User: The target is the bacterial flagellar protein FliT.

Target sequence: MLHKGLQKEIIKELCTINKNIVDVLEKDDLDAIKSLSEKYQRAMKCLTDSGPITDPDQHQPVSDLNKIILRTCKLLEEKKNQILNRLIKTDKAKKCANAYENNVSGGR

Starting binder: SERRRRRILRYLFLIQLEGRAFNRGFRRALGLPNEQEAAEEAQEAQEAELVEDDDPEERRRILAVGLRAGAHVAAPLQ

Computed backbone of the complex, before any changes:
Amino acid sequence: MLHKGLQKEIIKELCTINKNIVDVLEKDDLDAIKSLSEKYQRAMKCLTDSGPITDPDQHQPVSDLNKIILRTCKLLEEKKNQILNRLIKTDKAKKCANAYENNVSGGR
Amino acid sequence: SERRRRRILRYLFLIQLEGRAFNRGFRRALGLPNEQEAAEEAQEAQEAELVEDDDPEERRRILAVGLRAGAHVAAPLQ
């Protein structure tokens, strides 16, 4: 009885967290992403600690959550690639700046 | 800033790690093929090494998520 209620609430919370993650991906908001990462990890740990999900009434909600998480992971991969591309451009600019500095001081 | 971007990237990786662990556990509970599991875990291990050099505690946290993988949904959902 208590495990059924707890698992149902955690599954619902995970759906909300995934929605919030998707909403903040476009904003580059470090504090929001950090907070959601921590909430996500805690909710997943609580779900694991609650034991197996054996309630047939939770089959459809769990299946729906799996689809939501698949979509969120796809959007996360796209955002990570965007950030990686920006970091590569920054590293390239640093290498060009270092080459310029070396040329100026190379006449020593 | 580059430091801020690297921190965002780290948290996005942690979120994705949790989500993929759930997806693998769901497939296991339904008896679905897990042929992609090894490839996903290898990619996660490679990505963890790219992020990890800054913070040993984050390395431990990443490993803890991997150890929970597959435990979210253990019984058949049928």
């Amino acid at each position: 009885m208590l495990h059924k209620g707890l698992q149902k609430e955690i599954i619902k919370e995970l759906c909300t967290i995934n929605k919030n993650i998707v909403d903040v991906l476009e904003k580059d908001d470090l504090d929001a992403i950090k907070s959601l990462s921590e909430k996500y990890q805690r909710a997943m740990k609580c779900l694991t600690d609650s034991g197996p999900i054996t309630d047939p009434d939770q089959h459809q909600p769990v299946s729906d959550l799996n689809k939501i998480i698949l979509r969120t992971c796809k959007l996360l991969e796209e955002k990570k690639n965007q950030i990686l591309n920006r970091l590569i451009k920054t590293d390239k600019a640093k290498k060009c700046a270092n080459a310029y500095e070396n040329n100026v001081s190379g006449g020593r | 800033s580059e430091r801020r971007r690297r921190r965002i990237l780290r948290y996005l990786f942690l979120i994705q790690l949790e989500g993929r662990a759930f997806n693998r556990g769901f497939r296991r509970a339904l008896g679905l093929p897990n042929e992609q599991e090894a490839a996903e875990e290898a990619q996660e291990a490679q990505e963890a090494e790219l992020v990890e050099d800054d913070d040993p505690e984050e390395r431990r946290r990443i490993l803890a998520v991997g150890l929970r993988a597959g435990a979210h949904v253990a019984a058949p959902l049928q």

Expert: Every structure and outcome here is a computed prediction, with nothing measured in a lab.

User: The first step is F22Y, in the binder's helix 1. What happens?

Expert: The prediction is essentially unchanged, so the starting design remains the running best. Tyrosine keeps phenylalanine's contacts with target M44, L65, N66 and I69 and adds a hydrogen bond to the backbone of target V62. Binder N23 and R61 lose hydrogen bonds, which may offset it.

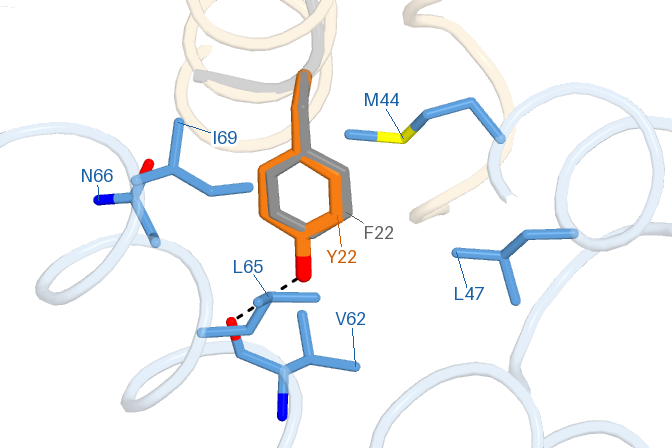
F22Y beside target M44, V62, L65, N66 and I69, with the old side chain gray, the new one orange and target residues blue. Here and below, any dashes link polar atoms that lie close in one sampled model; only those that persist from model to model count as bonds in the text.

User: What about L12Q, also in helix 1?

Expert: It brings a large predicted loss and is dropped. Leucine sits among target I33, L76, K79 and K80, whereas the glutamine variant cannot be reliably placed on the target. A polar amide probably suits this pocket of hydrophobic side chains and lysine stems poorly.

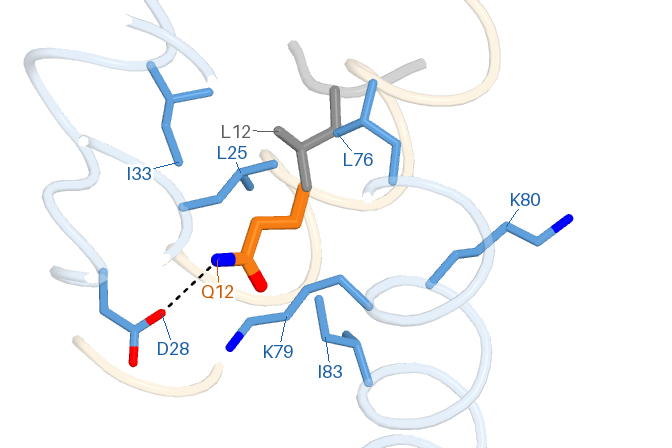
L12Q among target I33, L76, K79 and K80.

User: And F26P, farther along that helix?

Expert: That is a predicted loss, so phenylalanine stays. Its ring rests against target V62, S63 and N66, while proline makes no lasting contact. Proline also lacks the backbone NH that helices use for hydrogen bonding, so distortion may contribute.

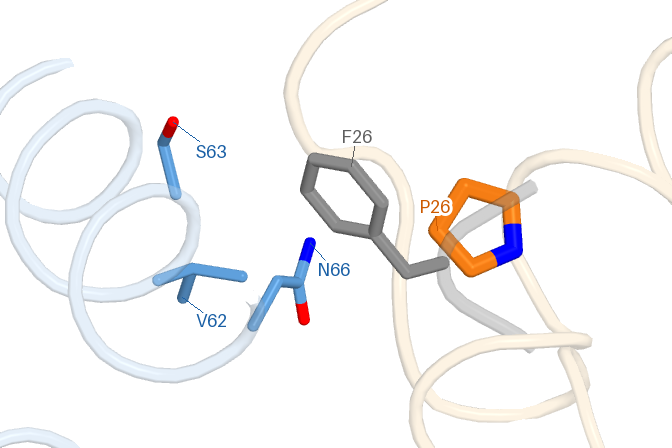
F26P near target V62, S63 and N66.

User: What does A71H do in helix 3?

Expert: It makes no real difference and is not kept. Alanine and histidine both merely graze target T48.

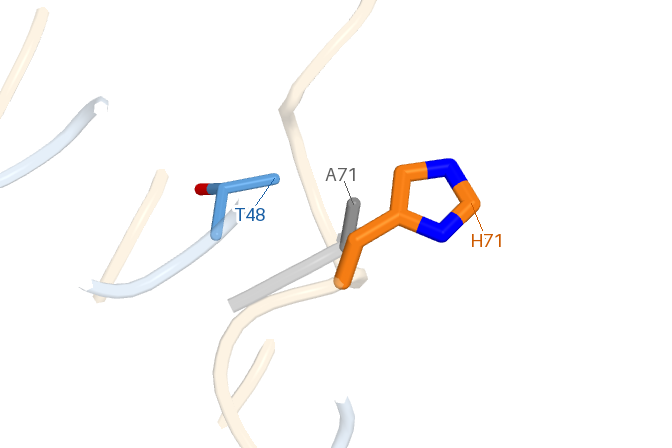
A71H beside target T48.

User: How does R5K fare in helix 1?

Expert: The prediction holds level, and arginine stays. Lysine preserves the contacts with target I83, R86 and L87. It avoids arginine's close approach to the positive charge of target R86, without evident benefit.

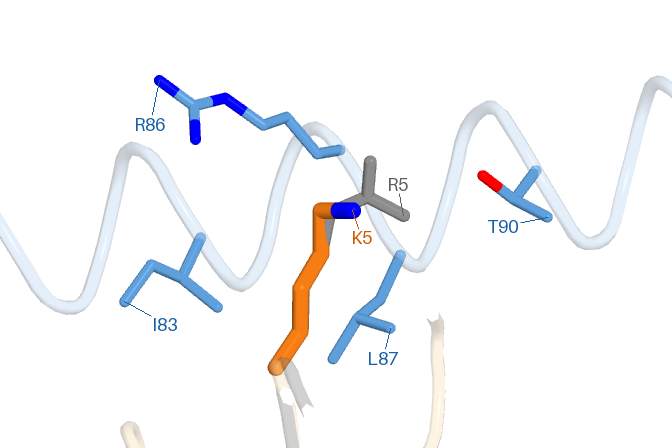
R5K with target I83, R86 and L87.

User: Back in helix 3, what about A71R?

Expert: It is neutral and is set aside. Despite its length and charge, arginine engages target T48 no more than alanine does.

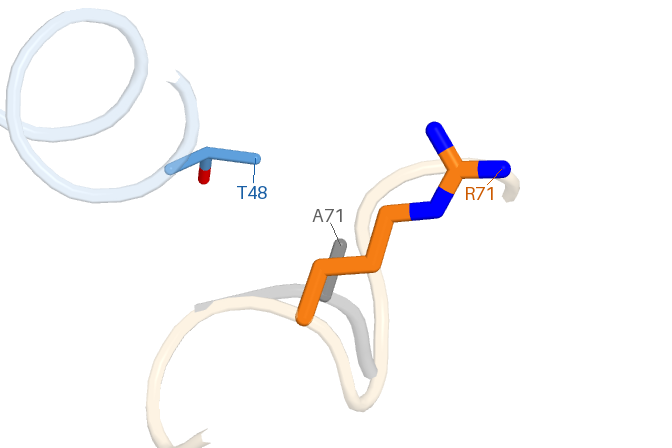
A71R next to target T48.

User: And A71T?

Expert: Again the prediction scarcely moves, so alanine remains. Threonine also just brushes target T48, while binder H72 loses its hydrogen bond to that residue. Binder position 71 seems too peripheral to matter much.

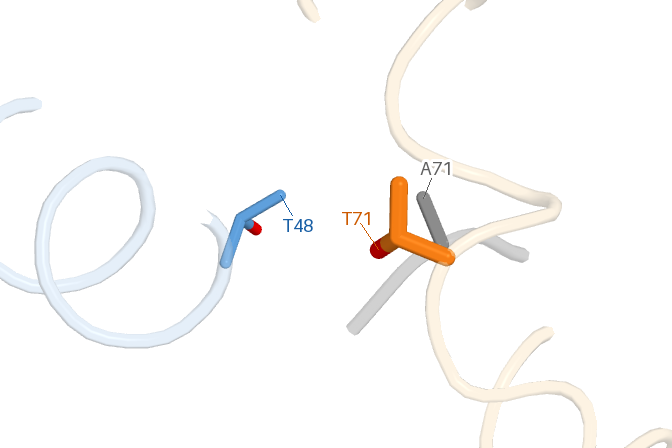
A71T alongside target T48.

User: What happens with A69L in the same helix?

Expert: It gives a predicted gain and becomes the running best. Alanine has no consistent contact, but leucine reaches target M44, L47 and T48, plausibly covering a largely hydrophobic patch. Elsewhere, binder Y11 and I15 pick up target I33, and binder I62 meets target Q41, although some contacts disappear, including binder F22 with target L65.

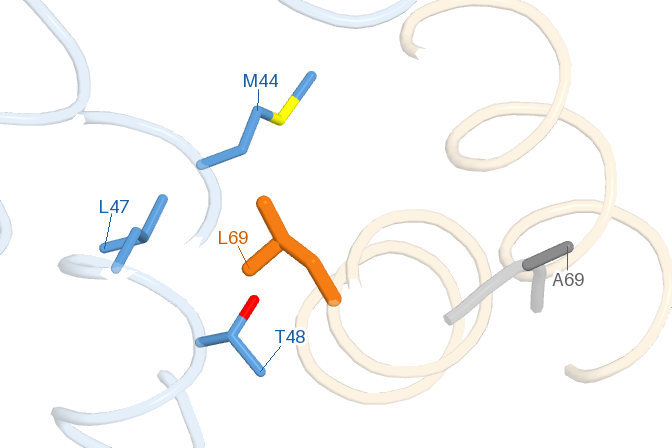
A69L with target M44, L47 and T48, the old binder overlaid on the new pose.

User: With A69L in place, what does R5L do in helix 1?

Expert: The result matches the running best, so it is not adopted. Leucine removes the positive charge near target R86 and touches target L87. As with lysine, easing that apparent repulsion brings no advantage.

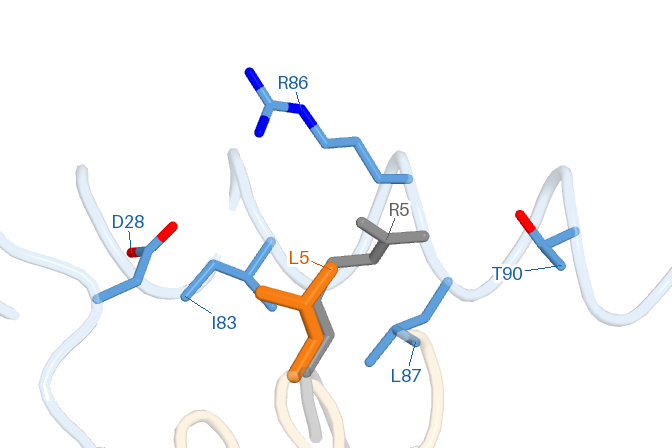
R5L near target R86 and L87.

User: How about Y11F in that helix?

Expert: There is no appreciable change, and tyrosine stays. Phenylalanine still lies against target L30, K34 and S37 but loses target I33. The hydroxyl appears dispensable.

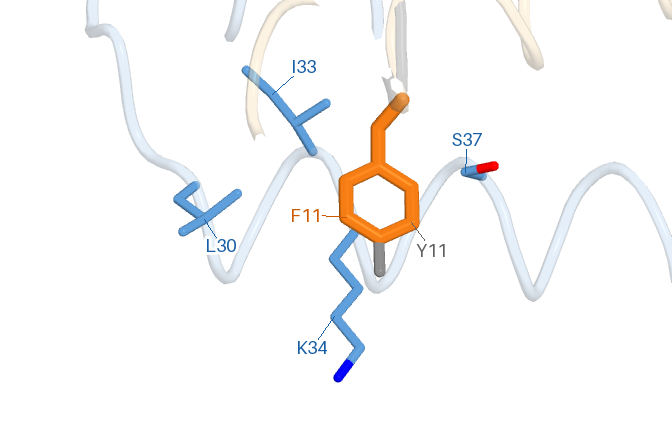
Y11F among target L30, I33, K34 and S37.

User: What follows from I62S in helix 3?

Expert: A predicted loss follows, so isoleucine is retained. It leans on target Q41, which serine hardly reaches. Binder V65 also loses target K45, and binder H72 loses target G51 and P52. The larger, nonpolar side chain may help seat this whole stretch of helix 3.

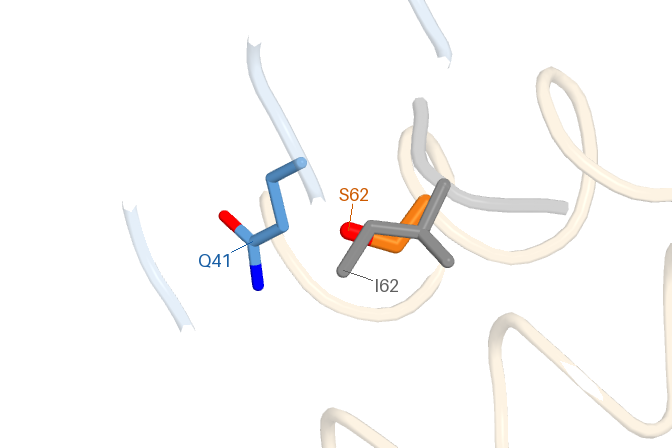
I62S beside target Q41.

User: And L14Y in helix 1?

Expert: It comes out even and is left behind. Either side chain only skims target S37 and Q41, so the ring adds no substantial contact.

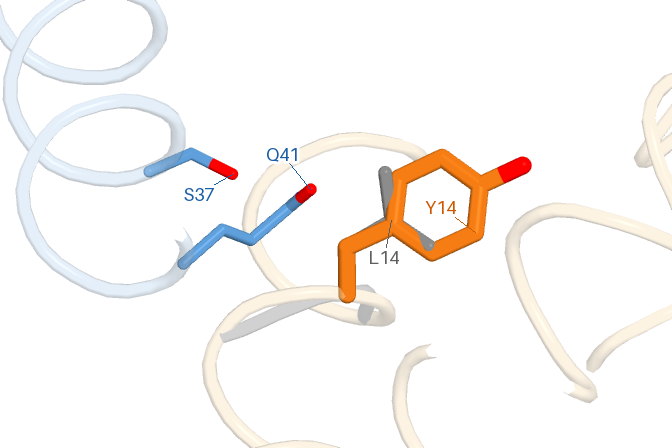
L14Y near target S37 and Q41.

User: What is the effect of E58Q in helix 3?

Expert: Effectively none is predicted, and glutamate remains. Both residues hydrogen-bond to target Q41, suggesting that this interaction does not need a negative charge.

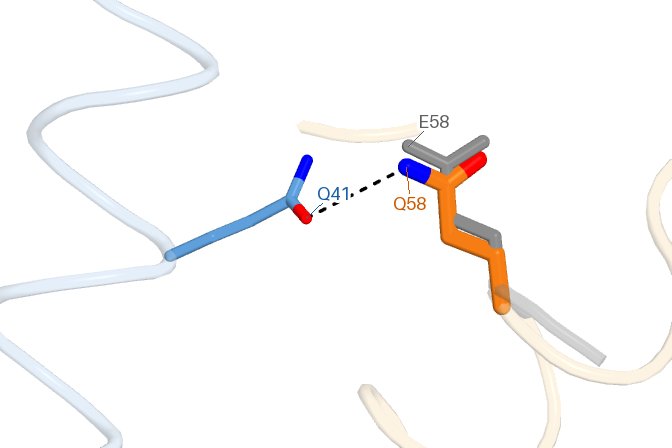
E58Q next to target Q41.

User: What about Q43H in helix 2?

Expert: This step is neutral too, leaving the running best as it is. Histidine gives up glutamine's hydrogen bond to target E77. Meanwhile, binder H72 gains a backbone hydrogen bond with target I53, which might compensate.

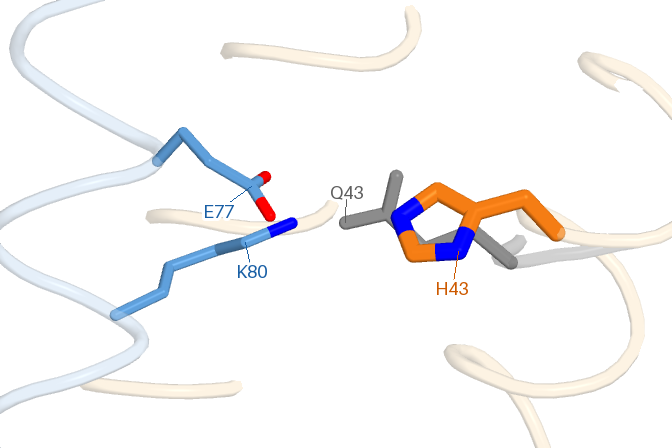
Q43H with target E77 and K80.

User: How does L69H do in helix 3?

Expert: The mutation produces a predicted loss, so leucine stays. Its contacts with target M44, L47 and T48 vanish, and histidine finds no stable replacement. Binder F26 regains target V62 and S63, but that does not rescue the design. Alanine is probably too small for this patch, and histidine too polar or poorly shaped.

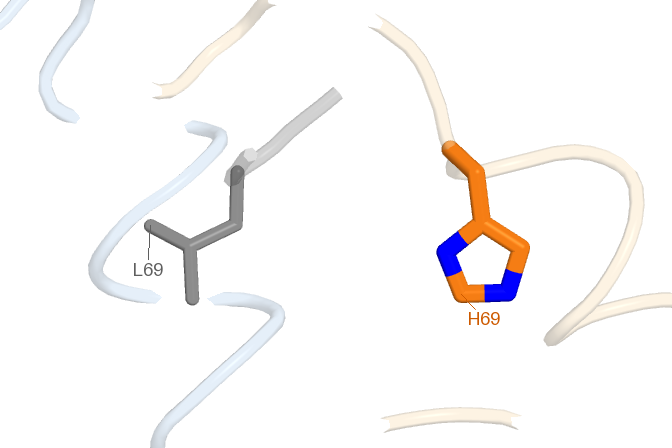
L69H with the old binder overlaid on the new pose and no target residue near enough to draw.

User: What does F22Y in helix 1 do now, on top of A69L?

Expert: Here it yields a predicted gain and joins the running best. Tyrosine retains the ring contacts with target M44, N66 and I69 and adds a hydrogen bond to target N66. Binder H72 also gains hydrogen bonds to the backbone of target G51 and I53.

In the first step, the same mutation is neutral and bonds to target V62 instead. A69L may shift the pose enough to give the hydroxyl a more useful partner.

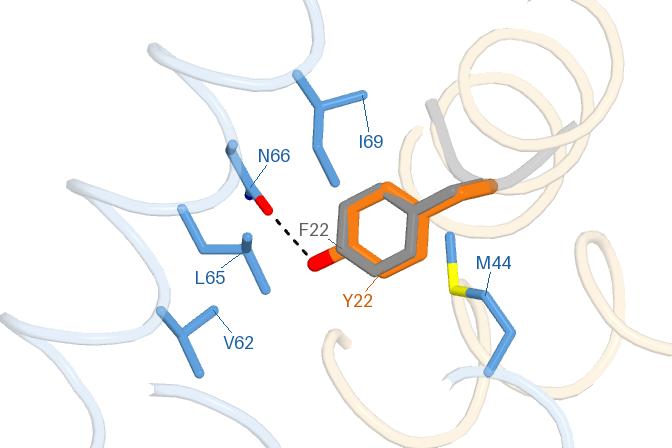
F22Y among target M44, V62, N66 and I69.

User: With F22Y/A69L carried forward, what about E47S in helix 2?

Expert: The prediction stays about the same, and glutamate is kept. Serine loses the salt bridge with target K80 but also removes a negative charge near target E77. Those effects may cancel.

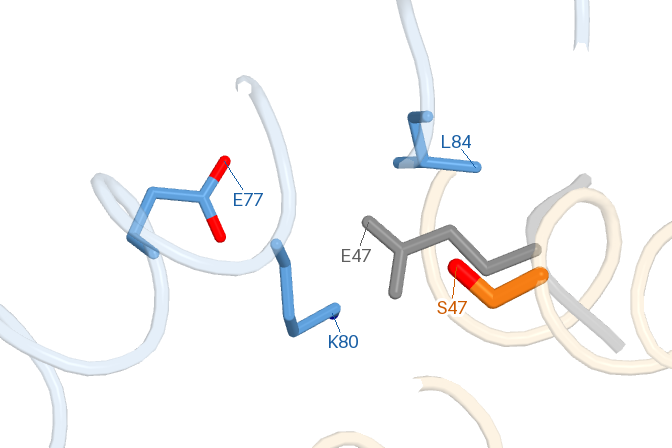
E47S near target E77, K80 and L84.

User: And E18V in helix 1?

Expert: It registers neither gain nor loss and is not taken up. Valine keeps contact with target Y40 and M44 but not Q41, which also loses its hydrogen bond from binder E58. Glutamate may contribute mainly through its carbon stem.

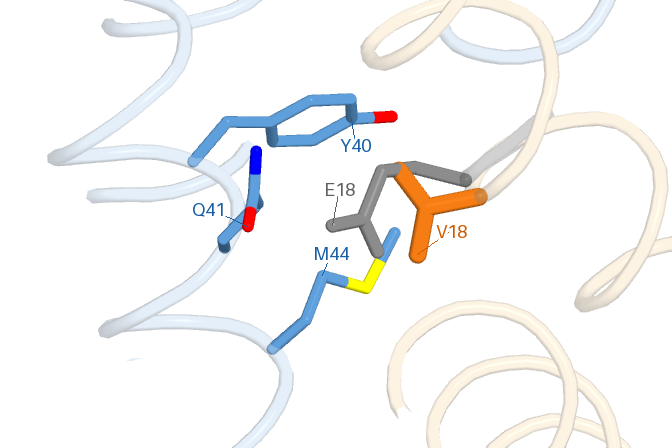
E18V with target Y40, Q41 and M44.

User: What does R4G do near the start of helix 1?

Expert: It leaves the prediction level, so arginine stays. Glycine loses both the hydrogen bond to the backbone of target D28 and the contact with target L30. Those interactions apparently contribute little.

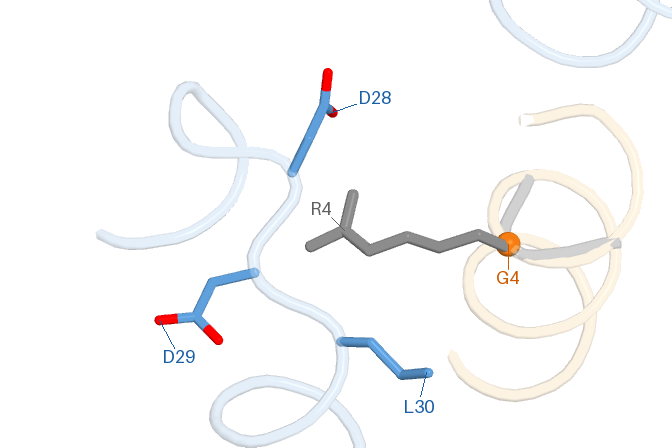
R4G beside target D28, D29 and L30.

User: Which design is best overall?

Expert: The F22Y/A69L binder, which has a confidently modelled interface and shows a large predicted gain over the start.

Final sequence: SERRRRRILRYLFLIQLEGRAYNRGFRRALGLPNEQEAAEEAQEAQEAELVEDDDPEERRRILAVGLRLGAHVAAPLQ

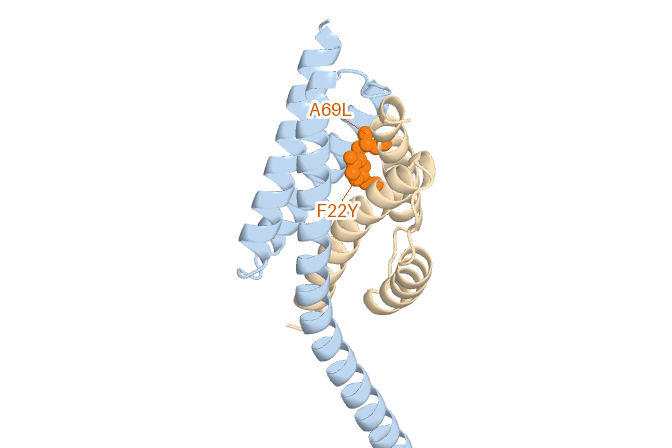
The whole final complex, with the target pale blue, the binder pale orange and the F22Y/A69L side chains as orange spheres.

User: So what does this target want from a binder?

Expert: The predictions favor hydrophobic contact from helices 1 and 3, supported by well-placed hydrogen bonds. On helix 1, that means leucine at position 12, facing target I33 and L76, and tyrosine at 22, bonding to target N66 once binder L69 is present. On helix 3, they favor leucine at 69 against target M44, L47 and T48, and a bulky nonpolar residue such as isoleucine at 62. Binder I15, Q16 and H72 also make extensive modelled contacts, though no mutation tests them.

The changes to avoid are polar replacements at binder positions 12, 62 and 69, and proline at 26. Binder F26 has no persistent contact in the final model, so the need for its ring is uncertain. Binder positions 4, 5, 11, 14, 18, 43, 47, 58 and 71 tolerate the individual mutations tried, and adjusting charge among them brings no predicted gain.